Side-chain edits in a nanobody directed at a PadR family regulator

The site on this PadR family transcriptional regulator from Thermoprotei posed a problem of mixed chemistry. Its helices and adjoining loops placed leucine and tyrosine side chains among acidic and basic ones, so a binder had to cover nonpolar surface without stranding charged groups away from water. The binder was a nanobody of 114 residues.

Target sequence: MPKRRPRIKAVERFKKKLTIGNLWIYIIKILTLENPLKAYDVKKRLLDLYGIKPATVTVYAVLYKMCREGLIETVRVGGETLYRPTKRGVEALNEARKIIRNIENILE

Starting nanobody: QVQLVESGGGLVQVGGSLRLSCVVSGSIFSSRAVGWYRQAPGKRREMVADINFLGDTDYAGSVKGRFTISRDNAKKTSYLQMNNVKPEDTGVYYCRLAAPDGYWGQGTQVTVSS

A model of the two together, with the target as the first chain:
Amino acid sequence: MPKRRPRIKAVERFKKKLTIGNLWIYIIKILTLENPLKAYDVKKRLLDLYGIKPATVTVYAVLYKMCREGLIETVRVGGETLYRPTKRGVEALNEARKIIRNIENILE
Amino acid sequence: QVQLVESGGGLVQVGGSLRLSCVVSGSIFSSRAVGWYRQAPGKRREMVADINFLGDTDYAGSVKGRFTISRDNAKKTSYLQMNNVKPEDTGVYYCRLAAPDGYWGQGTQVTVSS
């Protein structure tokens, strides 16, 4: 019978840095697929699509920072704040994809 | 466009083992979380296990330590290894590929007999 694989601490830290530590990548991807969204819906999509489970305060802090950096922008709909990606945000996602591909090549 | 096909269900004795497979058509498999759910007659469908795109897993308390979820992105397949099965594990097992509405398979029956 197969046994549960032990968790490797360095790998677990790497996963955290790639997900929680860089949520903006997944948030921009989500918003390119579906926009505009409420902050709560962004959090829900992180879980539902990718299984990423950030604390609520973390999602709101990241969205705020992304707005300040011009990666996303707010839209008011029915008195609620919704988010959508900017051209700068899509460009940033494309740059991240190139970086990830280069790292993958190093690790081959 | 996206289709999920479960297989591997059947009759298994209490304490036995069974391995379920879920084959997914579509390139989005590797980027999405996969879940296994089950439904016994007259009960609601419940989460059993899930696995995200990085391989992080989560389990219902009732199966933790007995079931193992895994995925093989090259084969676009998720597996649910069921060990030390109990009568309460009887039900129809469904796989789900994460999406706004979700993609579901048609289910495979698992029956645990004494």
């Amino acid at each position: 019978m197969p046994k549960r694989r032990p968790r490797i601490k360095a790998v677990e830290r790497f996963k955290k840095k790639l997900t929680i530590g860089n949520l903006w990548i997944y948030i921009i991807k989500i918003l390119t697929l579906e926009n505009p969204l409420k902050a709560y819906d962004v959090k829900k999509r992180l879980l539902d699509l990718y299984g990423i489970k950030p604390a609520t305060v973390t999602v709101y802090a990241v969205l705020y920072k992304m707005c300040r950096e011009g990666l996303i922008e707010t839209v008011r709909v029915g008195g609620e704040t919704l988010y959508r990606p900017t051209k700068r945000g899509v460009e940033a996602l494309n740059e991240a994809r190139k970086i990830i591909r280069n790292i993958e090549n190093i690790l081959e | 466009q996206v289709q999920l096909v479960e297989s591997g269900g059947g009759l298994v004795q209490v304490g036995g083992s069974l391995r379920l497979s879920c084959v997914v058509s579509g390139s989005i498999f590797s980027s999405r979380a996969v879940g296994w759910y089950r439904q016994a007659p007259g009960k609601r469908r419940e989460m059993v296990a899930d696995i995200n795109f990085l391989g992080d897993t989560d389990y219902a308390g009732s199966v933790k330590g007995r079931f193992t979820i895994s995925r093989d992105n090259a084969k676009k397949t998720s597996y649910l290894q069921m060990n030390n099965v109990k009568p309460e594990d009887t039900g129809v097992y469904y796989c789900r590929l994460a999406a706004p509405d979700g993609y579901w398979g048609q289910g495979t029956q698992v029956t645990v007999s004494s």

All structures and changes in binding were computed, and none was measured. Residues were numbered sequentially along each chain, not by an antibody scheme. Every edit was made in the binder, and each mutant was compared with the current lead, initially the starting nanobody.

The first mutant combined S31D and R32N in CDR1, where S31 had grazed target L49 and Y50 and R32 had rested against L49. Its predicted hold on the target was much weaker. No reliable bound structure emerged, so the loss could not be traced to a contact or to either edit.

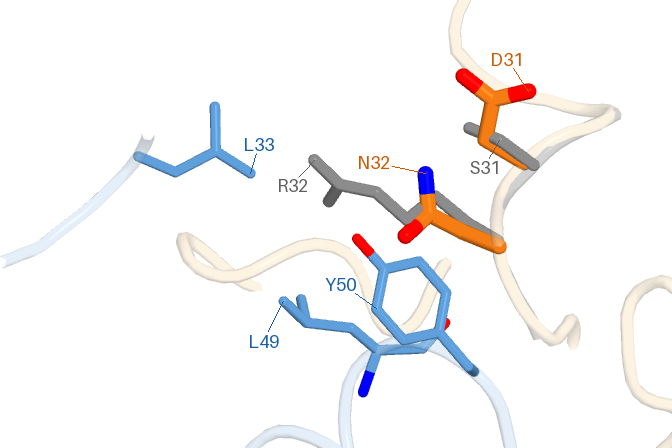
S31D and R32N overlaid on the earlier pose near target L33, L49 and Y50, with old side chains in gray, new ones in orange and target residues in blue. Here and below, any dashes link polar atoms that lie close in one sampled model; a bond that most other predictions lack is treated as absent in the text.

F53M and D56N were paired in CDR2. F53 had lain against target Y26, Y50 and I52, while D56 had formed a salt bridge with target K15, close to the like charge of E12. The mutant was a far weaker predicted hit than the current lead. Its placement was uncertain, but losing the aromatic ring, the charge or both may have been responsible.

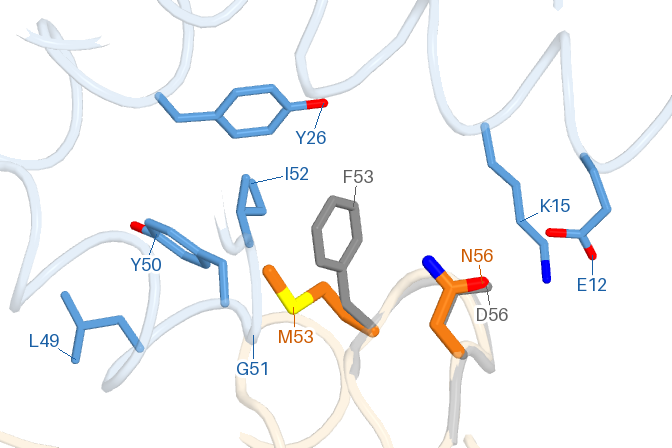
F53M and D56N overlaid on the earlier pose, with target E12, K15, Y26, Y50 and I52.

D58N replaced the CDR2 aspartate that had formed a salt bridge with target K53. Binding was predicted to deteriorate. A neutral amide cannot form an ion pair, which may have mattered in this background, although the new contacts could not be established.

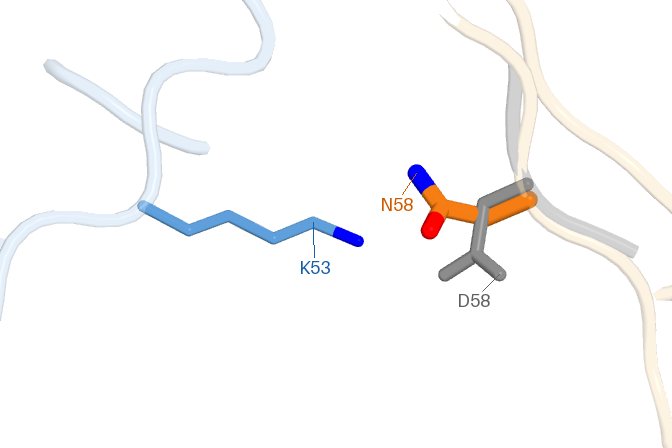
D58N beside target K53.

S31D was next combined with F53M, altering the serine near target L49 and Y50 and the ring against Y26, Y50 and I52. This mutant was expected to bind much more weakly than the current lead. It had no dependable pose, and because neither edit was tested alone, their effects remained entangled.

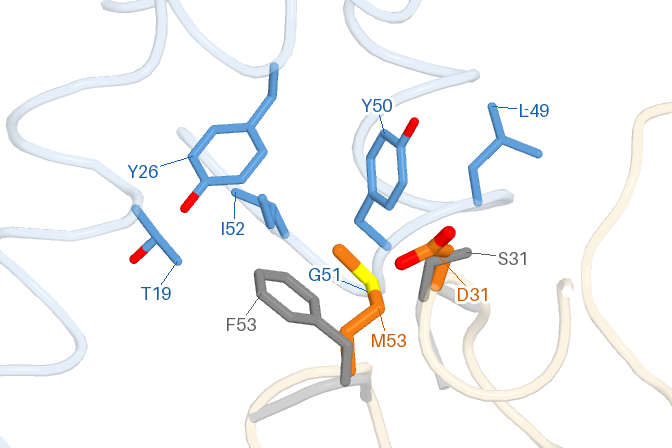
S31D and F53M overlaid on the earlier pose, with target Y26, L49, Y50 and I52.

R32I and D56E changed the arginine lying on target L49 and the aspartate paired with target K15. When the binder carried both, its computed affinity fell sharply. The bound geometry was unresolved. Glutamate kept the charge, so its extra length or the branched, uncharged isoleucine might have been at fault.

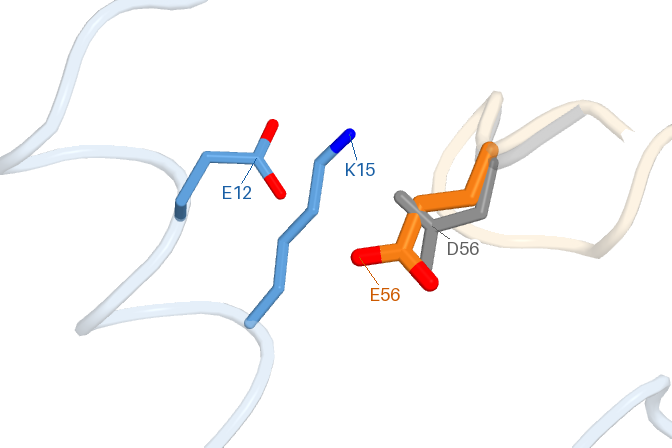
D56E overlaid on the earlier pose near target E12 and K15.

I28S put a small polar residue at a CDR1 position that had made no consistent contact with the target. In predicted binding, it underperformed the current lead. No trustworthy pose was obtained, and the contacts did not explain the result, though the isoleucine may have supported the shape of the loop.

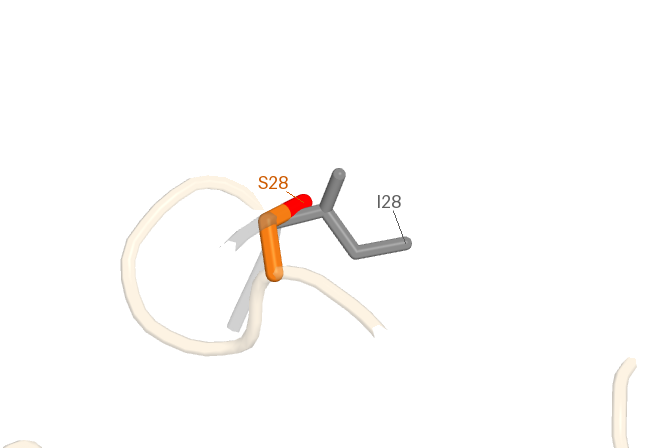
I28S, with no target residue near enough to be drawn.

S31W and R32L introduced hydrophobic side chains where the serine had brushed target L49 and Y50 and the arginine had leaned on L49. The modelled hold on the target was far weaker. The mutant could not be placed with confidence, but added nonpolar bulk at these two positions was apparently no substitute for the original pair.

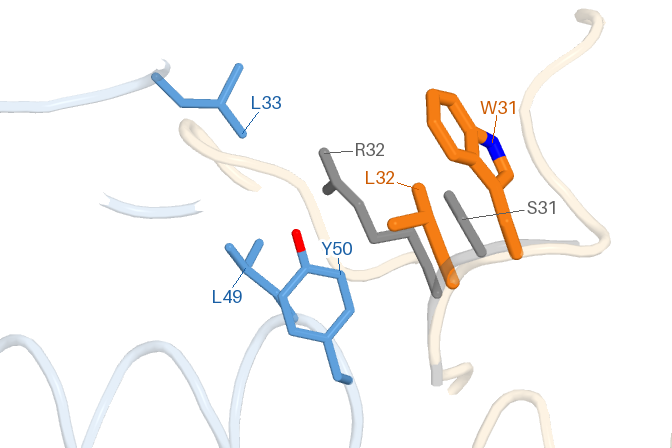
S31W and R32L near target L33, L49 and Y50.

N52Q lengthened a CDR2 side chain that had sat against target G51 and hydrogen-bonded to its backbone. The result was a much weaker predicted hit than the current lead. Its contacts were uncertain. Hydrogen bonds to a backbone allow little freedom in distance, so the extra methylene may have carried the amide out of position.

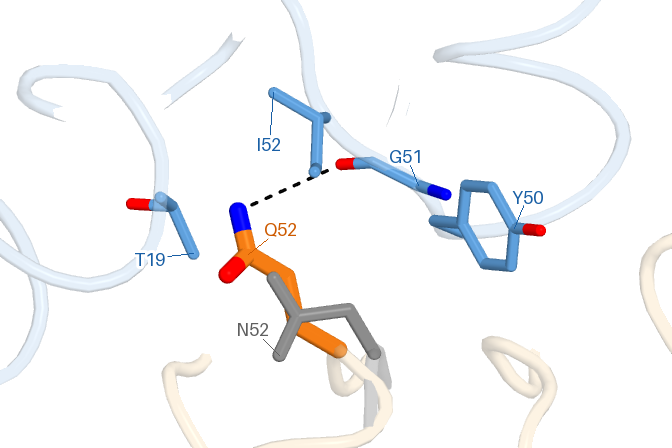
N52Q with target T19, Y50, G51 and I52.

L54F and D58A altered the leucine resting on target K15 and the aspartate paired with target K53. Binding was predicted to deteriorate markedly, and no convincing complex was found. Crowding by the larger ring and removal of the salt bridge were both plausible causes.

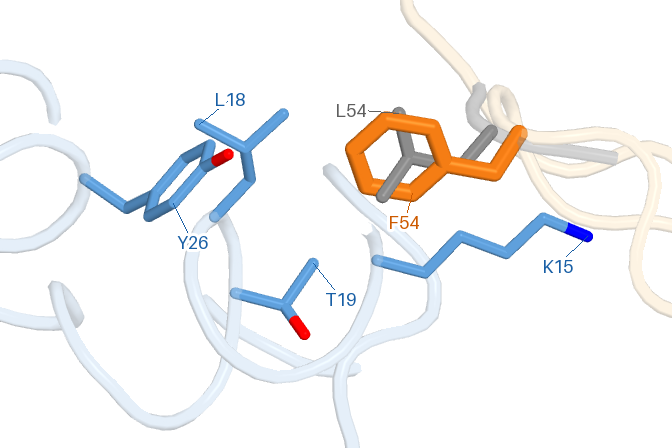
L54F with target K15, L18, T19 and Y26.

A33L enlarged a CDR1 residue whose backbone had hydrogen-bonded to the backbone of target L49. The mutant was expected to bind far more tightly, and it became the current lead. The hydrogen bond persisted, and binder R32 gained contact with target Y50. The leucine itself showed no new steady contact, so it may have acted by settling the loop against the end of the target helix.

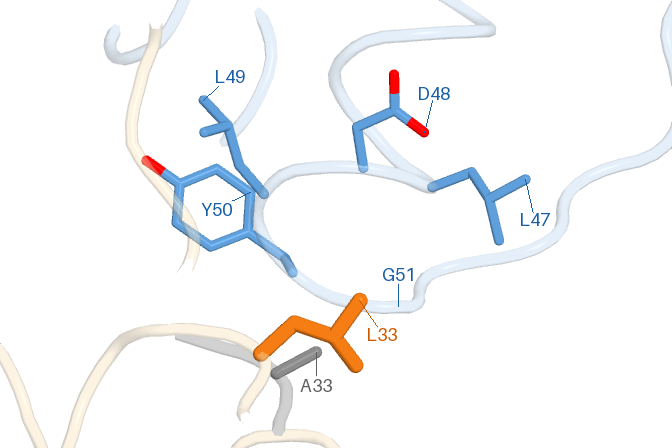
A33L beside target L47, D48, L49, Y50 and G51.

With A33L in place, D58N again replaced the salt-bridge partner of target K53. This time the computed affinity held about steady, and the edit was not kept. N58 hydrogen-bonded to K53, while binder N52 lost its close fit against target G51. The charge at position 58 seemed to matter less once the binder had leucine at 33.

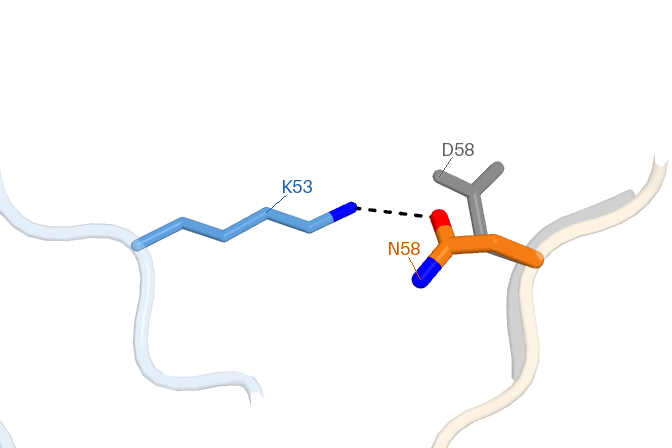
D58N and target K53.

P100L changed a CDR3 proline that had only skimmed target L49. Its predicted binding outperformed the current lead, and the edit was carried forward with A33L. The leucine made light contact with target L33, E34, R45 and L49. Its longer reach, or the release of proline's backbone constraint, could have accounted for the gain.

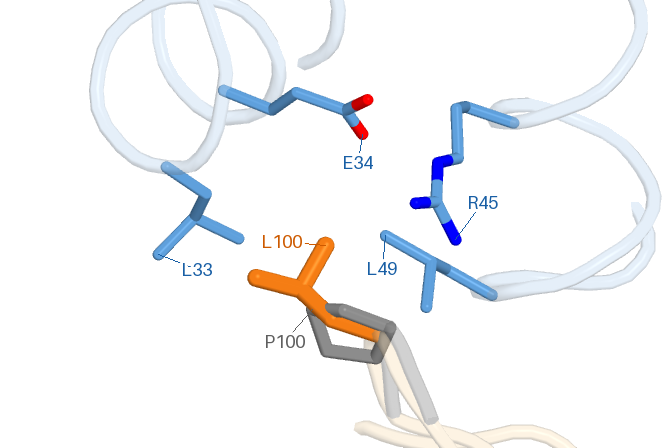
P100L among target L33, E34, R45 and L49.

F53Y added a hydroxyl to the ring lying against target Y26, Y50 and I52. The predicted hold on the target was much weaker. The tyrosine kept those contacts and even hydrogen-bonded to Y26, so the contacts alone did not explain the loss. Partly burying the hydroxyl may have cost more than the new bond returned.

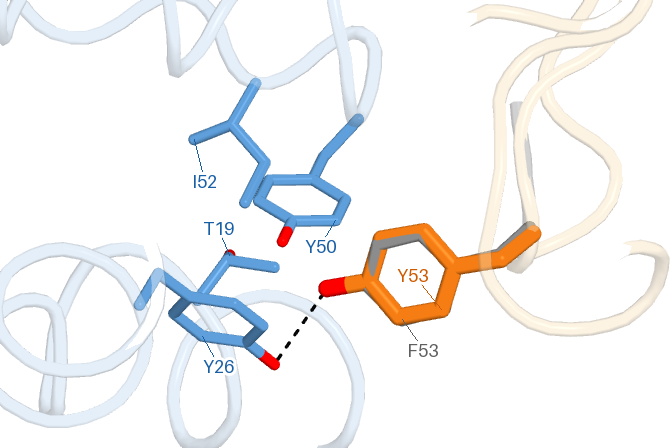
F53Y with target T19, Y26, Y50 and I52.

A99L enlarged a CDR3 alanine in glancing contact with target L49. The mutant was a far weaker predicted hit than the current lead. The leucine still only grazed L49, although binder L33 gained contact with target G51. Nothing in these contacts accounted for the drop, which may have reflected strain within CDR3.

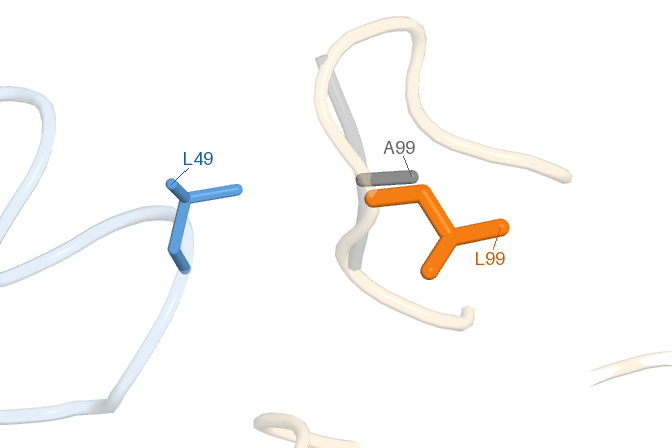
A99L near target L49.

R32K in CDR1 was combined with G102A in CDR3. The arginine had rested on target Y50, whereas the glycine had had no regular partner on the target. Binding was predicted to improve, and both edits entered the current lead. Neither new residue touched the target consistently. Binder L33 lost its backbone hydrogen bond but now nestled against target D48, L49 and G51, and binder F53 left Y50 and I52 while staying on Y26. This suggested a shift in how the nanobody sat, for which neither edit could be credited alone.

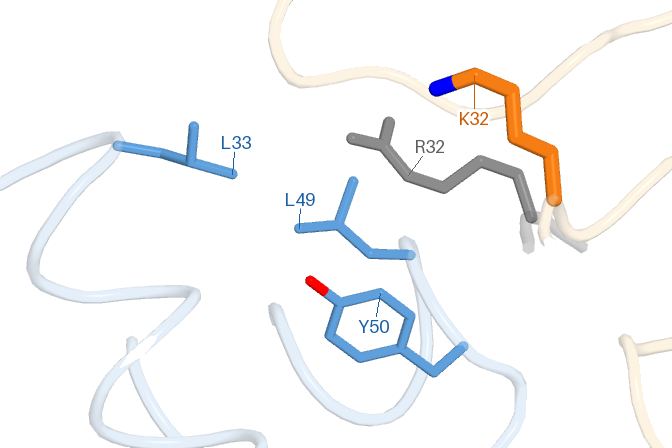
R32K near target L33, L49 and Y50.

F53W enlarged the ring that lay on target Y26. The mutant was expected to bind much more weakly than the current lead and was set aside. Tryptophan stayed on Y26, binder L33 gained contact with target Y50, and binder R96 hydrogen-bonded to the backbone of target D48. These gains left the loss unexplained. As with tyrosine, a larger ring bearing a polar group may have suited this surface less well than phenylalanine.

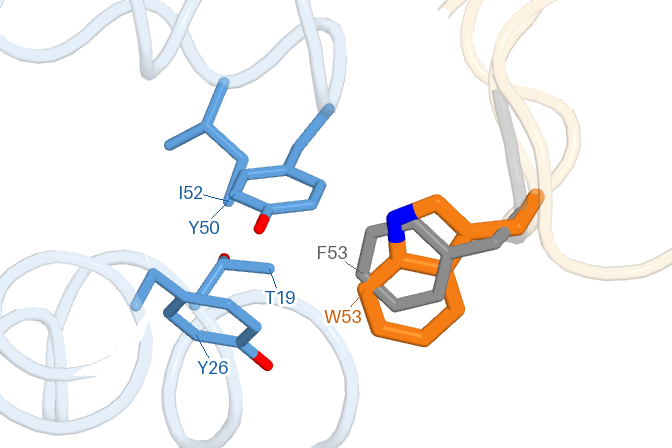
F53W with target T19, Y26, Y50 and I52.

The best design overall carried R32K, A33L, P100L and G102A. It was predicted to bind far better than the starting nanobody, and its interface was modelled with confidence.

Final nanobody: QVQLVESGGGLVQVGGSLRLSCVVSGSIFSSKLVGWYRQAPGKRREMVADINFLGDTDYAGSVKGRFTISRDNAKKTSYLQMNNVKPEDTGVYYCRLAALDAYWGQGTQVTVSS

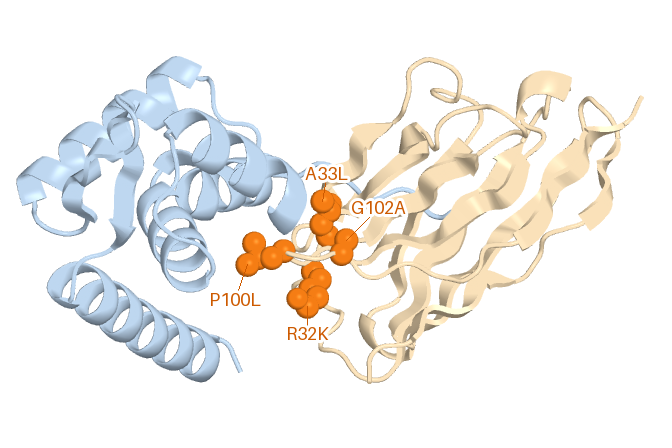
The final complex, with the target in pale blue, the binder in pale orange and side chains that differ from the start as orange spheres.

Taken together, the predictions favored a binder that covered the target's D48 to G51 segment with nonpolar side chains of suitable size. Leucine at binder position 33, the one edit to give a large gain alone, lay against D48, L49 and G51, with binder A98 also on L49. Leucine at 100 extended the interface to target L33. In CDR2, the favored residues were a short amide at 52, hydrogen-bonded to the backbone of target Y50 and G51, and phenylalanine at 53, against Y26. Binder L54 and D56 engaged target K15, the first by packing and a backbone hydrogen bond and the second by a salt bridge, although neither was edited alone. D58 paired with target K53, but asparagine served about as well once A33L was present. Lysine at 32 and alanine at 102 were supported only as a pair.

The predictions argued against glutamine at binder position 52, tyrosine or tryptophan at 53 and leucine at 99. In the starting background, they also disfavored serine at 28 and every double edit tried in CDR1 and CDR2. They favored a close match of size and polarity at each position over added bulk or extra hydrogen bonds as such.